Fitting a nanobody to an ArsR family regulator

Oily side chains and charged ones ask different things of a binder: the first favor close packing away from water, while the second need polar partners if they are buried. This site on a bacterial ArsR family transcriptional regulator mixes both across helices, strands and loops, and a nanobody has to accommodate them together.

The target sequence: MSVRRLHIGIRNAAERSTALREAMRRVASGDRPAEKAGLYFENIEELRRILTEKRLELLFAISRHRPESVHQLAGLVERDYKNVNTDITLLHGLGLVTLETKAGKGRAQVPKVPYDEIQVTIDLRNQRPAHAA

The starting nanobody: QVQLQESGGGLVQPGGSLRLSCAASGRIYVGLFRSWFRQAPGKEREFVAVAPNVFFEPFYADSVQGRFTVSRDDAKNTVYLQMNSLKPEDTAVYYCAIFGFILGQPLQPYWGQGTQVTVSS

Predicted complex (target, then binder):
Amino acid sequence: MSVRRLHIGIRNAAERSTALREAMRRVASGDRPAEKAGLYFENIEELRRILTEKRLELLFAISRHRPESVHQLAGLVERDYKNVNTDITLLHGLGLVTLETKAGKGRAQVPKVPYDEIQVTIDLRNQRPAHAA
Amino acid sequence: QVQLQESGGGLVQPGGSLRLSCAASGRIYVGLFRSWFRQAPGKEREFVAVAPNVFFEPFYADSVQGRFTVSRDDAKNTVYLQMNSLKPEDTAVYYCAIFGFILGQPLQPYWGQGTQVTVSS
């Protein structure tokens, strides 16, 4: 049995650019893109601004309750639909949430969490704090 | 399913400009990379530009940096490539592509049919 794990870490702009360039080269040549599992933020401030407690609570609610729509999710977490939908859109853009359309036209979108665990790694040896001196 | 349709190609003189469009039909997840590739006769296909998303700045091949600009209109599910200062070396079939990664698993890229750009005096 394997745990589906999402990796989150910090990579500076140069490291992210290098990884993206390699992915582009592999896609262009028809090779399988190398798996670079994970979501990488430029620094800790960006990570904290994006992955807030309320957004993480949405991931827990989706995983635990399996709501059938974003509207239902908003009800479950007792938050305004507009704010929850904004958060879900952001999380979907990060790849943290997938959205599946129910069968039929104009169907509600069903949020899913396609992993079991999030692992965050912060390397203290070369990480610069957002508010350095 | 996602279908991509490029448009805007043509014949242009060196130093000229063209604007390519790629309209997508079907559902496109916001986190996927919307991108442009090209293939010149007798050469391998190469990347040209990747449009920005929420967490990534636009990215360009060195050969087009400063001359090409990628942008997107999410309401129309369309990505654009503004090509300025065109050179004969830019002659190629230009392809729109959408690809991405979820949990380390590459998604199968979606490719358009291509649009010809010819830069010739």

Residues are numbered sequentially along each chain, without antibody numbering conventions. All structures and binding effects here are computed rather than measured, and may be mistaken. Each mutant alters the nanobody and is compared with the current lead, initially the starting design, which has no reliable modelled position on the target.

Problem: What does L103P+P106G do in CDR3?

Solution: It is predicted to be neutral. Moving a proline should alter how the loop bends, but neither version docks convincingly, so there are no contacts to interpret. The starting design stays.

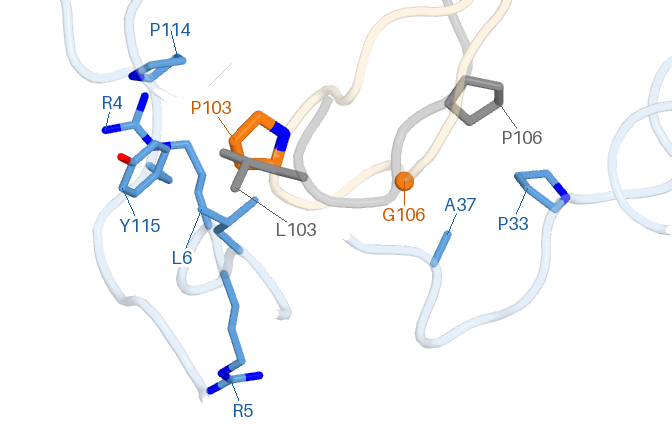
L103P+P106G near target R4, R5, P33 and Y115, with old side chains gray, new ones orange and target residues blue. In every panel, a dashed line is a polar contact in that particular model; the text follows the consensus of the predictions, so the two can differ.

Problem: What about R27N+F101I, in CDR1 and CDR3?

Solution: The predicted effect is neutral again. Removing a positive charge and an aromatic ring leaves the binding position uncertain, and neither change is kept.

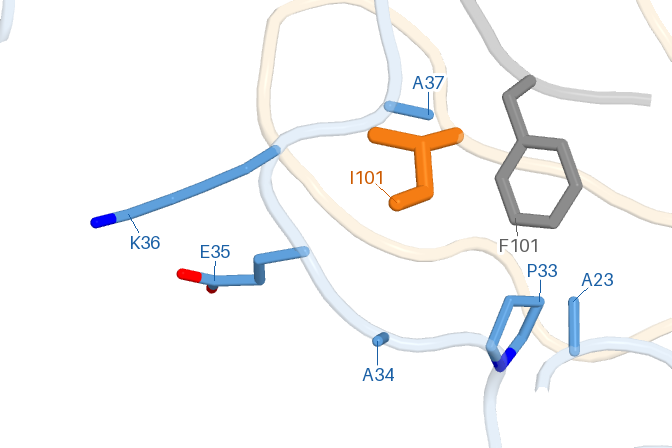
F101I with target A23, P33, K36 and A37.

Problem: How does F55L+L103P fare?

Solution: This mutant is predicted to be beneficial and becomes the current lead. A defined complex now appears. In CDR2, L55 makes a backbone hydrogen bond to target R16 and nestles against target L39, F41 and L94, hydrophobic neighbors that suit leucine. In CDR3, P103 rests on target R4, R5 and Y115. L103P did not help alongside P106G, but neither change has been tested alone.

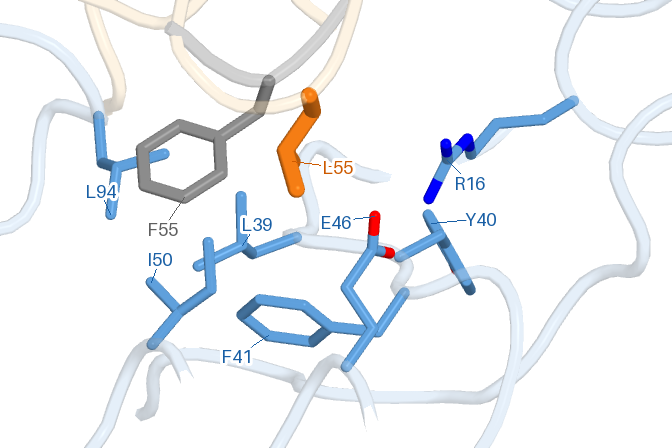
F55L with target R16, L39, F41 and L94.

Problem: What happens with three glycines, N53G+L55G+P106G?

Solution: The combination is predicted to be deleterious and is dropped. Position 55 loses its packing and hydrogen bond, merely grazing target E46. Position 106 loses a faint contact with target P33, while 53 still brushes target G93. Elsewhere, binder F33 comes off target M24. Lost packing and floppier loops could both contribute.

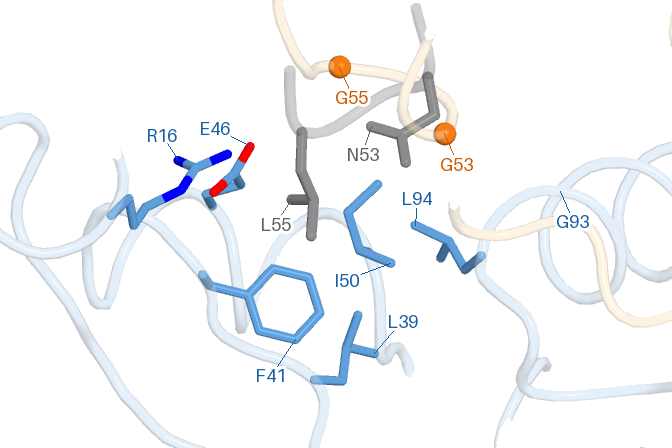
L55G and N53G with target R16, F41, E46 and G93.

Problem: How does the interface respond to R27Q+L32T+F99Y?

Solution: The prediction is deleterious, so the current lead stays. In CDR1, neutral Q27 cannot keep arginine's salt bridge to target E100, and T32 loses leucine's light contacts with target L39, G93 and L94. In CDR3, Y99 keeps target V27 but trades target M24 for P33 and a hydrogen bond to the E35 backbone. The whole nanobody shifts, gaining some contacts and losing others, so no single cause stands out.

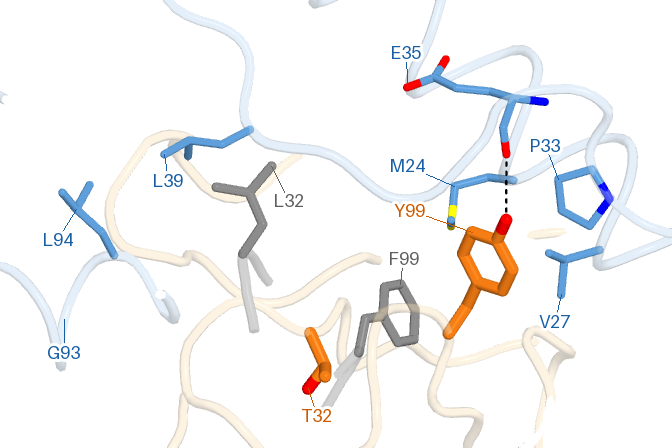
F99Y and L32T with target M24, V27, E35 and L94.

Problem: What follows from R27I+F101Y?

Solution: This pair is predicted to be neutral and is not kept. I27 gives up the salt bridge to target E100, suggesting that this charge pair is dispensable. Y101 packs against target L6, A37 and G38 as phenylalanine did, loses target G95, and gains no hydrogen bond from its hydroxyl.

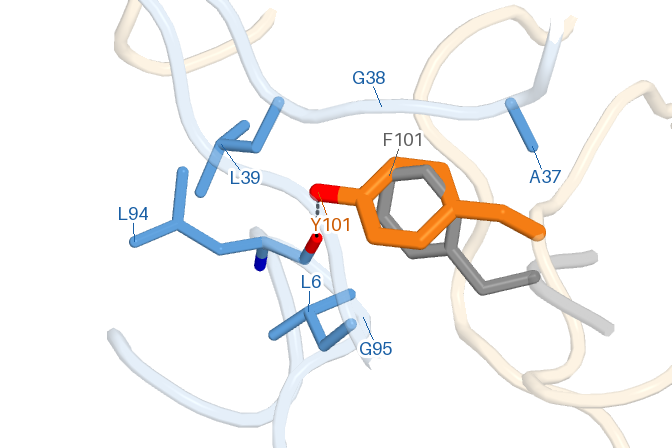
F101Y with target L6, A37, G38 and G95.

Problem: What is the effect of I28L+L107F?

Solution: It is predicted to be neutral, leaving the current lead in place. Position 28 in CDR1 only skims the target with either side chain. In CDR3, F107 leaves leucine's partner, target A37, for target V27 and P33. The nanobody shifts, and binder Y29 and P103 lose some packing, so the gains and losses may cancel.

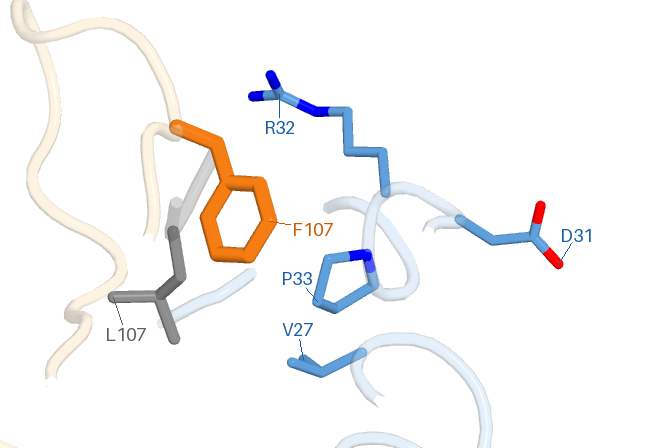
L107F with target V27 and P33, the old binder laid onto the new pose.

Problem: What if two CDR3 rings become aliphatic, in F99I+F101L?

Solution: The pair is predicted to be beneficial, and both changes carry forward. I99 keeps target M24 and V27, and L101 keeps target L6, A37 and G38 while losing G95. The new packing is elsewhere: binder V54 reaches target L90, and binder P106 settles onto target P33. Smaller hydrophobic side chains may let the surfaces fit more closely, though the credit cannot be divided.

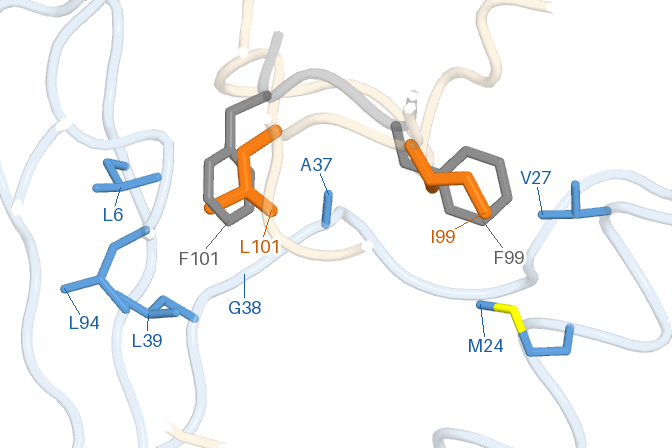
F101L and F99I with target L6, M24, V27 and A37.

Problem: How does I28V+V54G compare?

Solution: It is predicted to be deleterious and is set aside. Position 28 makes only glancing contacts before and after. In CDR2, V54 was packed against target L90 and L94, and glycine has no side chain to offer them. Uncovering those leucines is the likelier cost.

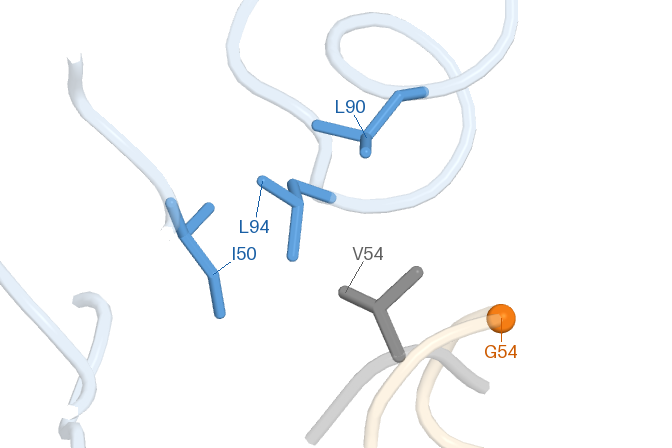
V54G with target I50, L90 and L94.

Problem: What does L107Y do on its own?

Solution: This change is predicted to be beneficial and joins the current lead. Leucine packed only against target A37. Tyrosine keeps that contact, adds target A23 and hydrogen bonds to the backbone of target G38. Its ring can lie against the small alanines while its hydroxyl meets a polar partner, which may explain why phenylalanine, tried with I28L, brought no similar gain.

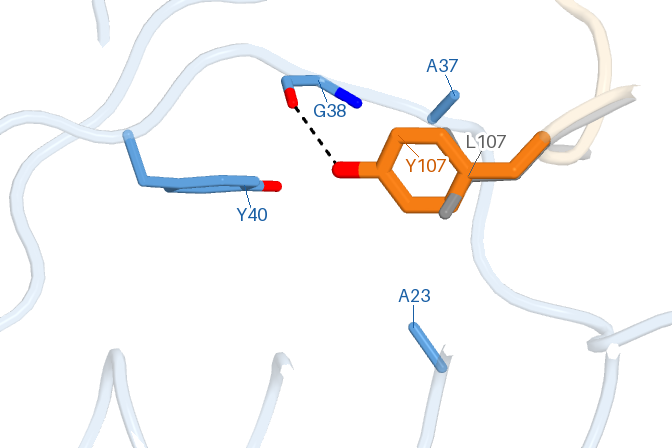
L107Y with target A23, A37, G38 and Y40.

Problem: Where does I99Q+Y107I leave the design?

Solution: The mutant is predicted to be strongly deleterious and is discarded. Polar Q99 only brushes target M24 and V27, an oily helix face that isoleucine covered. I107 keeps target A37 but loses A23 and the hydrogen bond to G38. Two CDR3 contact points weaken together, and either could account for much of the drop.

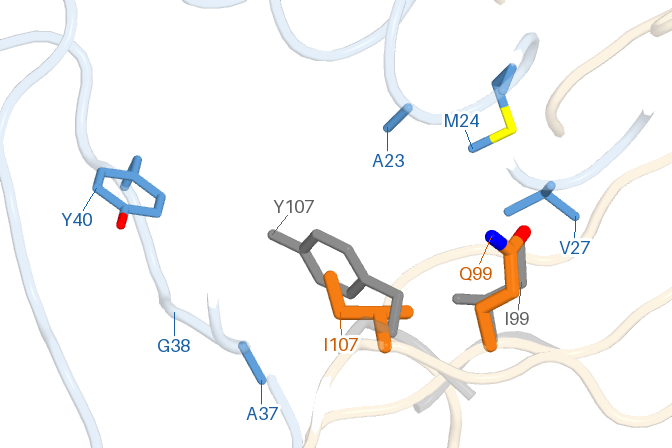
Y107I and I99Q with target A23, M24, V27 and G38.

Problem: What comes of P103Y+G104L in CDR3?

Solution: The predicted effect is deleterious, and the current lead is retained. Y103 moves from proline's place against target R4, R5 and Y115 over to target G38 and L39. Where glycine lightly touched target R5 and K36, L104 packs against target L6, P114 and Y115. Binder Y107 gains target P33, but binder L101 loses target L6 and A37, and binder L55 loses target E46. The added bulk seems to rearrange the loop at its neighbors' expense.

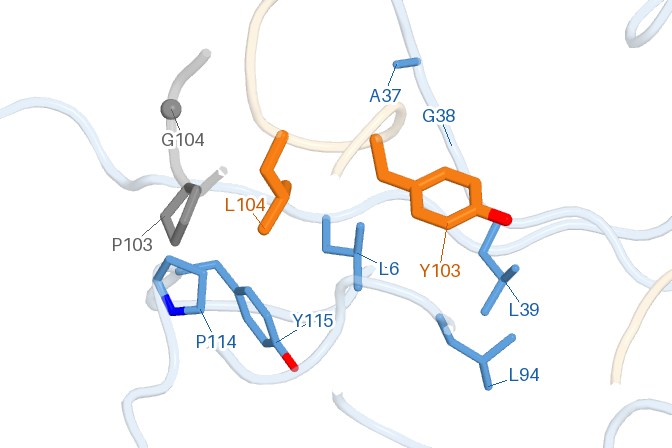
P103Y and G104L with target L6, G38, L39 and Y115, the old binder laid onto the new pose.

Problem: What about G31L+Y107F?

Solution: Strongly deleterious is the prediction, and neither change survives. Lacking the hydroxyl, F107 loses the hydrogen bond to target G38 and leaves target A23 and A37 for P33. In CDR1, G31 sat lightly against target H92 and G93, whereas leucine finds no lasting contact. Binder L32, L55 and L101 also lose packing. The result fits a role for the hydroxyl, but replacing glycine could also distort CDR1.

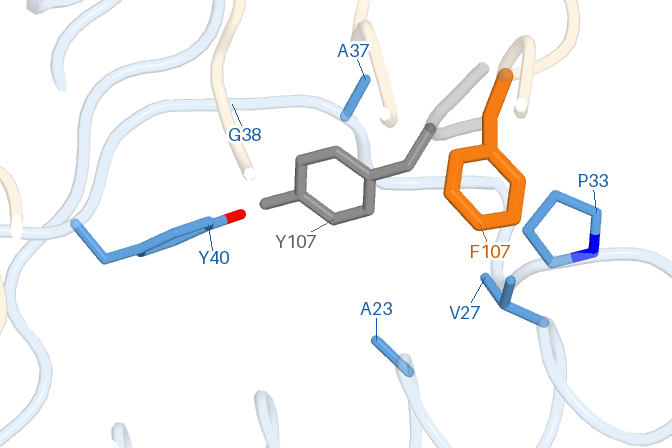
Y107F with target A23, P33, A37 and G38.

Problem: How does V30S+L55A+G104D perform across the three loops?

Solution: It is predicted to be beneficial and becomes the current lead. S30 loosens valine's contact with target G95. A55 sheds packing against target L39, F41, E46 and L94 but keeps the backbone hydrogen bond to target R16, which glycine lost. D104 pairs its backbone with that of target R5, makes another hydrogen bond to that backbone and one to target H7, and forms a salt bridge with target K36. A small acid suits these polar and basic neighbors and plausibly outweighs the lost packing, although no mutant isolates it.

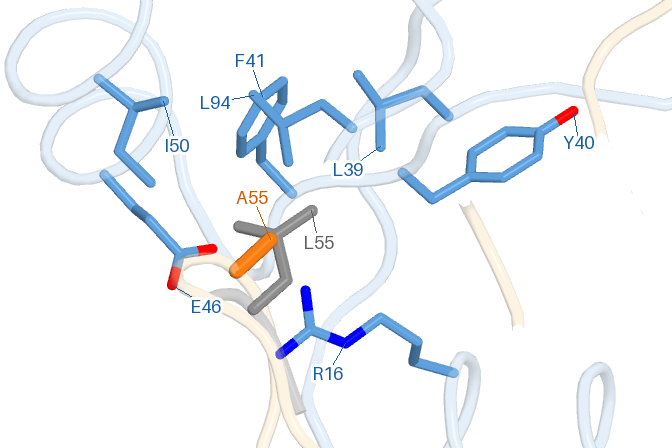
L55A with target R16, L39, F41 and L94.

Problem: What does I28V do by itself?

Solution: The change is predicted to be neutral and is not adopted. I28 packs against target E100 in this lead, while the shorter valine just grazes target L99. Binder R27 gains a salt bridge to target E100, perhaps compensating. This tolerance supports V54G as the costly part of I28V+V54G, though that was tested in an earlier lead.

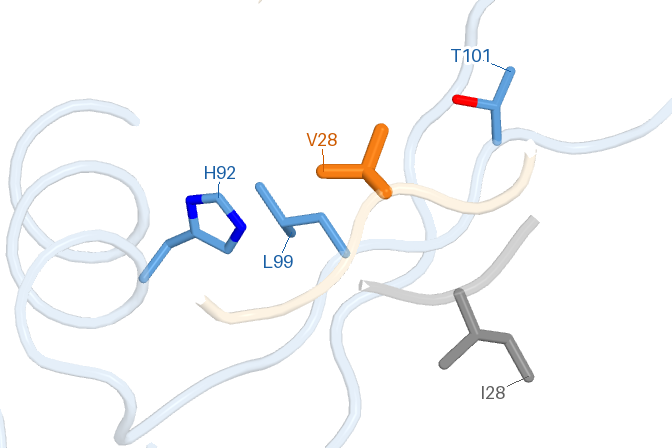
I28V with target H92, L99 and T101, the old binder laid onto the new pose.

Problem: What happens with P109V in CDR3?

Solution: It is predicted to be deleterious and is left out. Both residues pack against target V27, so the local contact does not explain the result. Farther away, binder P103 loses target L6, binder P106 loses target P33, and binder Y107 loses target A23. Proline's constrained backbone probably helps hold the loop in shape.

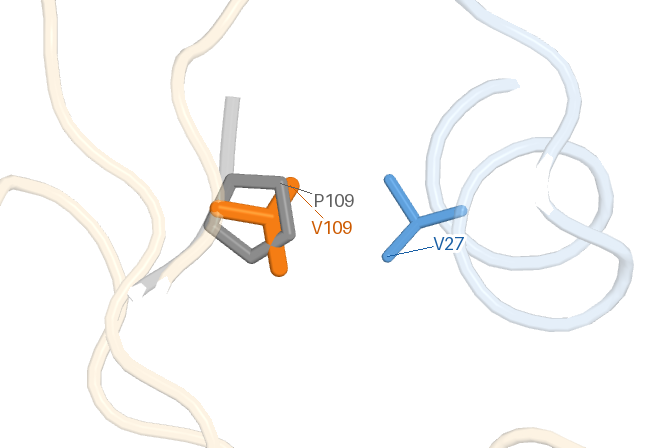
P109V with target V27.

The best design overall carries V30S+F55A+F99I+F101L+L103P+G104D+L107Y. It is predicted to be strongly beneficial relative to the start, with a confidently modelled interface.

Its sequence: QVQLQESGGGLVQPGGSLRLSCAASGRIYSGLFRSWFRQAPGKEREFVAVAPNVAFEPFYADSVQGRFTVSRDDAKNTVYLQMNSLKPEDTAVYYCAIIGLIPDQPYQPYWGQGTQVTVSS

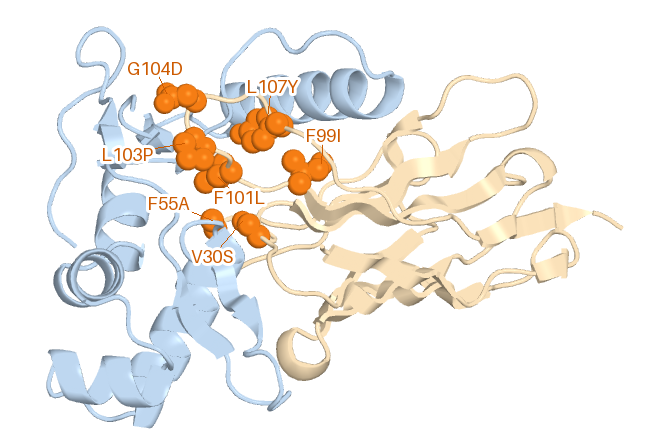
The whole final complex, with the target pale blue, the binder pale orange and side chains that differ from the start as orange spheres.

The predictions favor hydrophobic cover for the target helix bearing L20, M24 and V27. Binder F33, V50, F59, I99 and P109 supply it, together with framework F37, F47 and W111. They also favor a compact hydrophobic residue such as binder V54 against target L90 and L94, and leucine at binder 101 against target L6, A37 and G38.

Along the target's strands and loops, the predictions favor well-placed polar groups: tyrosine at binder 107 for the target G38 backbone, and aspartate at binder 104 for target R5, H7 and K36. Backbone hydrogen bonds from binder A55 to target R16 and binder Q105 to target A37 add to these, and prolines at binder 103 and 109 appear to support the CDR3 shape. Binder positions 27 and 28 look more forgiving.

The predictions disfavor replacing P109 with valine. With less certainty, because the changes came in groups, they also disfavor glycines at binder 53 to 55, a polar side chain at 99, bulk at 31 or at 103 and 104 together, and giving up the tyrosine at 107.